Student: The target is a WGR domain-containing protein from an unclassified Bradyrhizobium: MALQFHRAVEHLEVWSASSNGFSFVITYESPNGPGFHGRPGYMASWRPLRVSKGATKIGGSPFDTFAQAEEACNAMLMHLQTHR

The starting binder is an antibody Fv, with each chain numbered sequentially: VH: DVQLQESGPSLVKPSQTLSLTCSVTGDSSTDSLWSWIRKFPGNRLEYMGYVFKDWFTNYNPSLKSRISITRDTSKNQYYLDLNSVTTEDTATYYCANENSHYWGQGTLVTVSA VL: DIVLTQSPATLSVTPGNSVSLSCRASQSVGNLAHWYQQKSHESPRLLIKAVSTLVSGIPSRFSGSGSGTDFTLSINSVETEDFGMYFCQQSRFGPITFGGGTKLEIK

Where do they meet?

Tutor: At the target's R7 to E13 loop, strands bearing V14, V25, T27 and W46, and the loop around S30. The structures and binding effects, however plausible, are only predictions.

Student: Does the binder bind better with heavy-chain F to Y at position 52 and light-chain P to L at position 95?

Tutor: Yes, it is predicted to bind better, and becomes the current lead. In CDR-H2, Y52 keeps the ring's packing on target A8, V14, S16 and V25 and adds a hydrogen bond to S16. In CDR-L3, L95 grazes target N32 and G33 as well as S30. Either edit could be responsible.

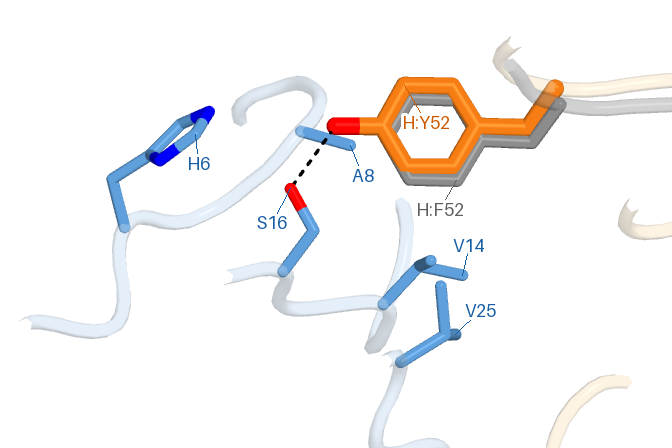
Heavy-chain F to Y at position 52 near target A8, V14, S16 and V25, with the old side chain gray, the new orange and the target blue. Dashes in these pictures mark polar contacts in a single prediction; the description keeps to bonds found in a majority of the models.

Student: Does heavy-chain Y to L at position 52 damage binding?

Tutor: It doesn't; predicted binding improves, making this the current lead. Leucine keeps target A8 and V25 but gives up V14 and S16, hydrogen bond included. Those losses don't explain the gain, though a smaller hydrophobic side chain may fit more comfortably.

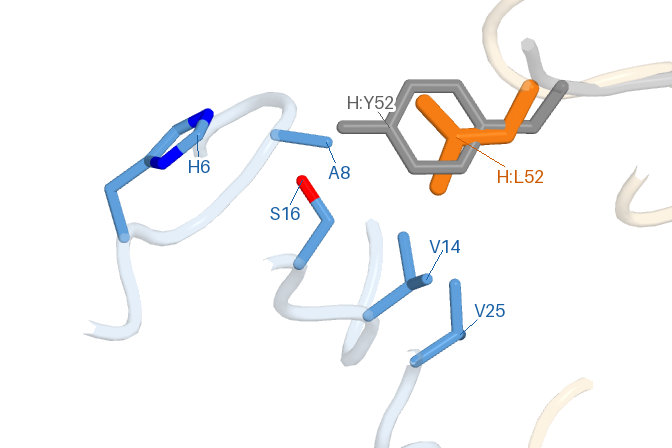
Heavy-chain Y to L at position 52, with target A8, V14, S16 and V25.

Student: What does heavy-chain F to I at position 56 do to engagement?

Tutor: It is predicted to weaken it greatly. This CDR-H2 ring covers target V25 and T27, whereas isoleucine reaches only V25, and neighboring heavy-chain W55 loses its hydrogen bond to target S23. The strand seems to need a broad, flat partner.

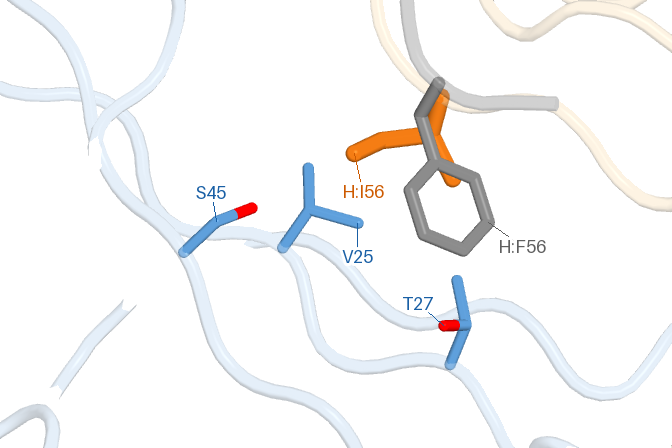
Heavy-chain F to I at position 56 near target V25, T27 and S45, with the old binder laid onto the new pose.

Student: Do heavy-chain L to Y at position 52 and light-chain F to N at position 93 strengthen binding?

Tutor: No, computed binding gets much weaker. Y52 regains target V14 and S16, but has already lost out to leucine. In CDR-L3, N93 keeps the backbone hydrogen bonds and target Y28, yet drops the ring's packing on E29, S30 and P40. Both edits may contribute.

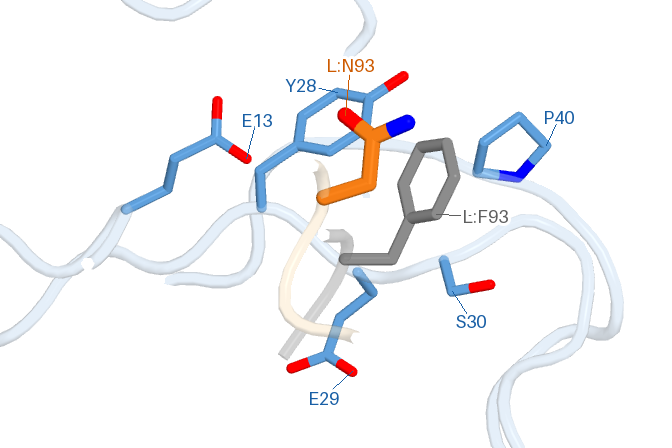
Light-chain F to N at position 93, with target E13, Y28, E29, S30 and P40.

Student: How does binding shift, if at all, with heavy-chain D to Y at position 54 and light-chain L to Y at position 32?

Tutor: The prediction shifts downward. Y54, in CDR-H2, packs against target R47, which aspartate only grazes, and hydrogen-bonds to the R50 backbone. Y32, in CDR-L1, keeps target H11 and E13 and adds a hydrogen bond to R7. Heavy-chain L33 and light-chain R92 lose packing, so the added bulk may unsettle the fit.

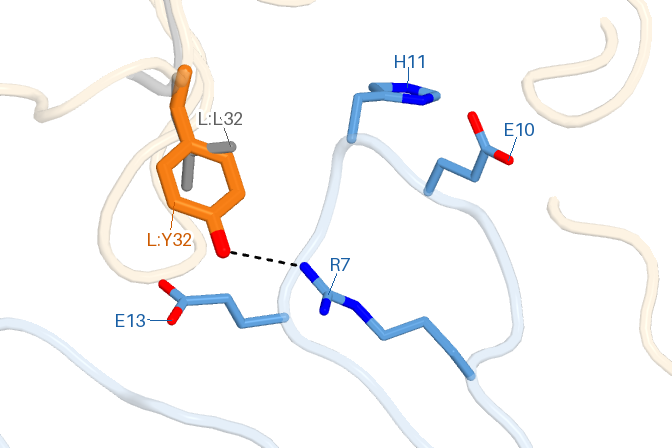
Light-chain L to Y at position 32, with target R7, E10, H11 and E13.

Student: Does the variant with heavy-chain L to N at position 33 hold on more tightly?

Tutor: Seemingly not; its modelled grip loosens sharply. This CDR-H1 leucine lies against target V9 and L12, while asparagine keeps only V9. A polar amide is probably a poor match for two greasy side chains.

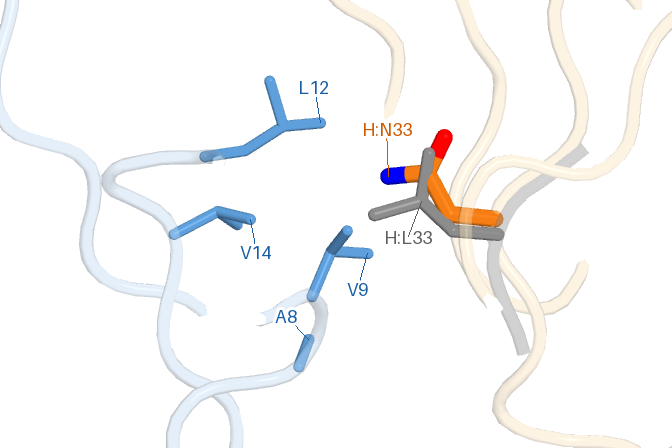
Heavy-chain L to N at position 33, with target A8, V9, L12 and V14.

Student: Is binding better with light-chain S to H at position 91?

Tutor: No, it is predicted to be worse. This CDR-L3 serine hydrogen-bonds to the backbone of target H11. Histidine trades that for packing on L12, and heavy-chain E98 also loses its bond to H11. The loop apparently needs those polar anchors more.

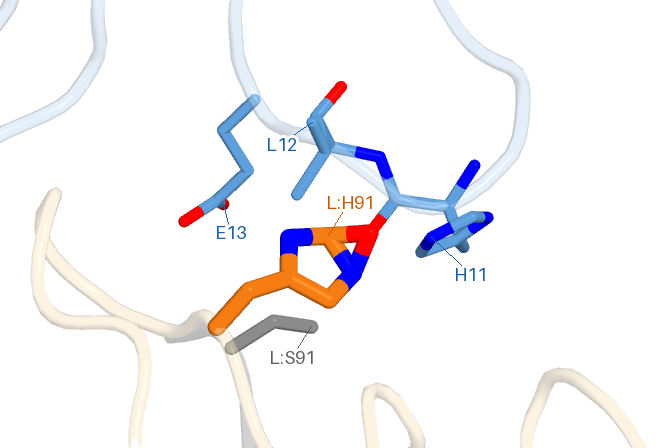
Light-chain S to H at position 91, with target H11, L12 and E13.

Student: Do heavy-chain Y to H at position 50 and N to P at position 99 damage binding?

Tutor: They do; predicted binding suffers badly. In the current lead, Y50 of CDR-H2 rests on target L12 and N99 of CDR-H3 on V9. The variant has no reliable pose, so its contacts are unknown. Histidine offers less hydrophobic surface and proline constrains the backbone, but neither can be singled out.

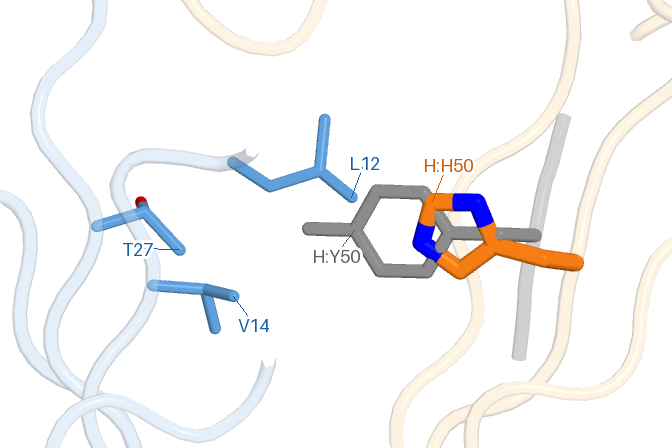
Heavy-chain Y to H at position 50, with target L12, V14 and T27.

Student: What follows for engagement from heavy-chain Y to W at position 50?

Tutor: Probably no real change, by the prediction, so the current lead stays. Tryptophan keeps target L12 and adds V14, but heavy-chain W55 loses its hold on target S23 and S45. Gain and loss may cancel.

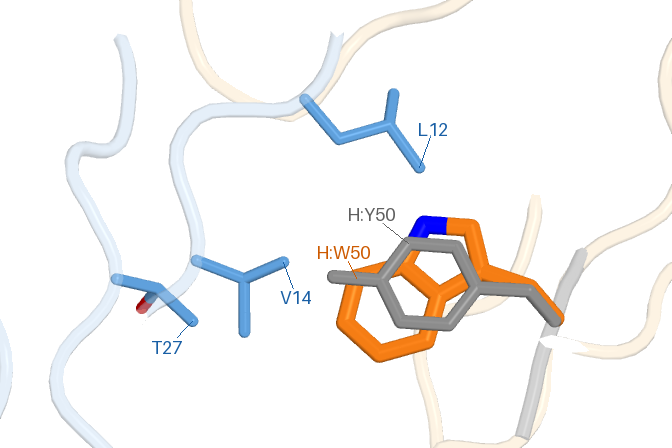
Heavy-chain Y to W at position 50, with target L12, V14 and T27.

Student: Do light-chain S to Y at position 91 and L to T at position 95 strengthen binding?

Tutor: No, modelled binding gets weaker. Y91 exchanges the hydrogen bond to the target's H11 backbone for packing on L12, and T95 loses leucine's faint touch on S30 and N32. The echo of histidine at 91 suggests a ring is unwelcome there, though T95 may share the blame.

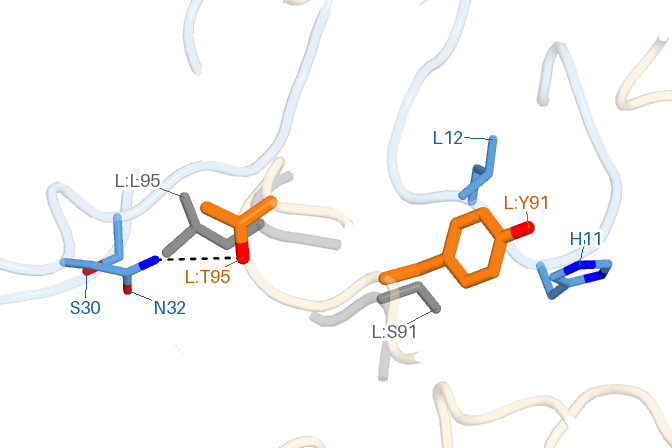
Light-chain S to Y at position 91 and L to T at position 95, with target H11, L12, S30 and N32.

Student: Which way, if any, does binding shift with light-chain G to P at position 94 and L to Y at position 95?

Tutor: Steeply downward, as computed. Both former residues only brush the target, whereas P94 packs on its E29 and Y95 on its P34. However, light-chain F93 loses its backbone hydrogen bonds to target E13 and S30 and its packing on Y28. The pair may reshape CDR-L3 at that residue's expense.

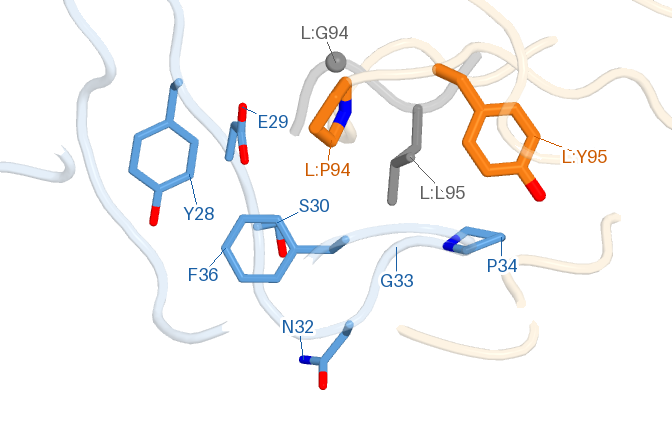
Light-chain G to P at position 94 and L to Y at position 95, with target Y28, E29, S30 and P34.

Student: Does the variant with heavy-chain N to D at position 58 grip more tightly?

Tutor: Seemingly not; the predicted grip loosens. This CDR-H2 asparagine has no lasting contact, but aspartate puts a negative charge near target E29, and the two probably repel.

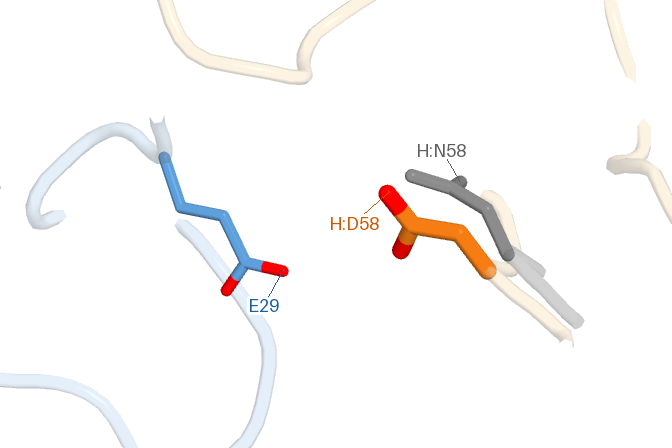
Heavy-chain N to D at position 58, with target E29.

Student: Is binding better with heavy-chain K to L at position 53 and light-chain G to N at position 94?

Tutor: Yes, predicted binding is better, and this becomes the current lead. In CDR-H2, L53 only skims target S16 and S23, much as lysine skims S16 and S18. N94 packs against target T27, where glycine merely grazes Y28. That may help, although light-chain F93 loses its backbone bond to S30, and the edits' effects can't be separated.

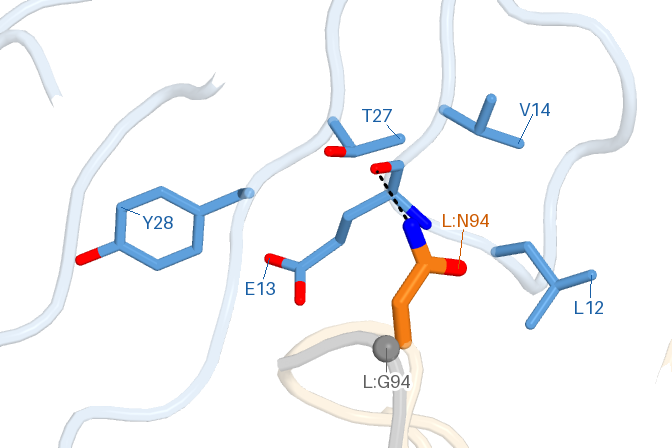
Light-chain G to N at position 94, with target E13, V14, T27 and Y28.

Student: Do heavy-chain F to Y at position 56 and E to L at position 98 damage binding?

Tutor: They do; computed binding suffers severely. Y56 still covers target V25 and T27. In CDR-H3, L98 gives up glutamate's hydrogen bond and packing with target H11 and only brushes V9, while heavy-chain L33 and Y50 lose target L12. Losing E98 looks the likelier cause, but isn't tested alone.

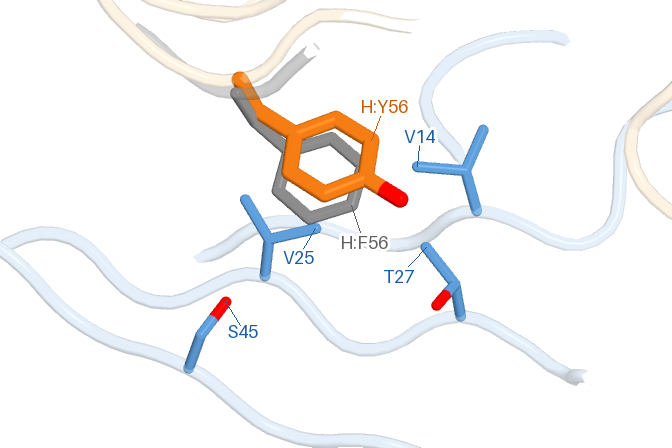
Heavy-chain F to Y at position 56, with target V14, V25, T27 and S45.

Student: What does heavy-chain W to R at position 55 mean for engagement?

Tutor: Much weaker engagement is predicted. This CDR-H2 tryptophan hydrogen-bonds to target S23 and spreads across S23 to V25, S45 to R47, and A55. Arginine keeps only R47, a like charge, and the pose shifts. Lost packing and repulsion probably combine.

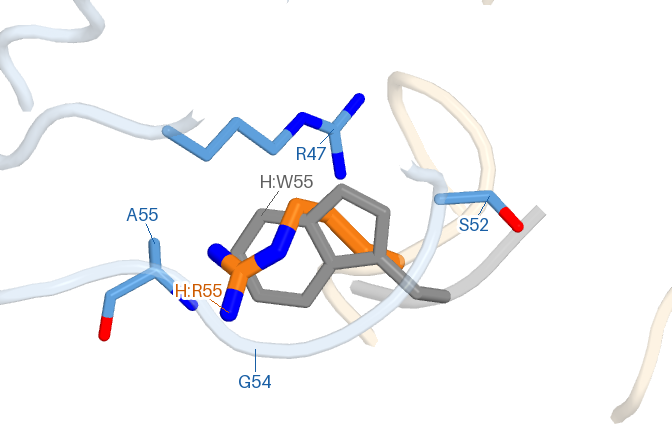
Heavy-chain W to R at position 55 near target R47 and A55, with the old binder laid onto the new pose.

Student: Which design comes out best?

Tutor: The current lead, with heavy-chain L52 and L53 and light-chain N94 and L95. It is predicted to bind far better than the start, with a confidently modelled interface: VH: DVQLQESGPSLVKPSQTLSLTCSVTGDSSTDSLWSWIRKFPGNRLEYMGYVLLDWFTNYNPSLKSRISITRDTSKNQYYLDLNSVTTEDTATYYCANENSHYWGQGTLVTVSA VL: DIVLTQSPATLSVTPGNSVSLSCRASQSVGNLAHWYQQKSHESPRLLIKAVSTLVSGIPSRFSGSGSGTDFTLSINSVETEDFGMYFCQQSRFNLITFGGGTKLEIK

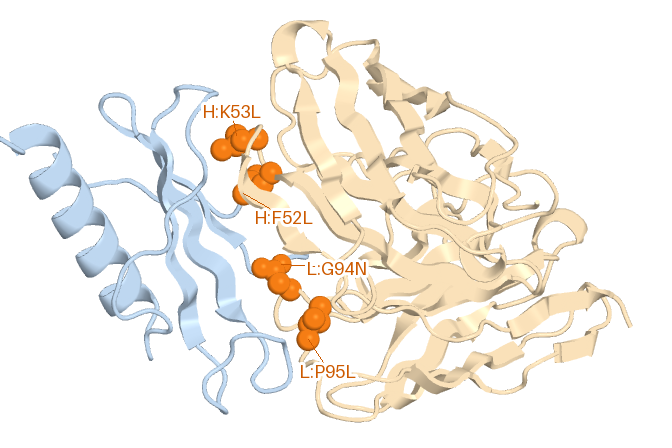
The final complex, target pale blue and binder pale orange, with side chains that differ from the start as orange spheres.

Student: So what does this target want from a binder?

Tutor: On the target's strands, the predictions favor broad aromatics at heavy-chain 55 and 56, with leucine rather than tyrosine at 52. Target V9 and L12 suit hydrophobic partners: heavy-chain L33, and tyrosine or tryptophan at 50. Target H11 appears to want hydrogen bonds from a small light-chain S91 and from heavy-chain E98, and the surface around target Y28 and P40 seems to suit light-chain F93. The evidence for E98 and F93 comes from paired edits.

The predictions disfavor like charges near target E29 or R47, rings at light-chain 91, and extra contacts that displace existing anchors.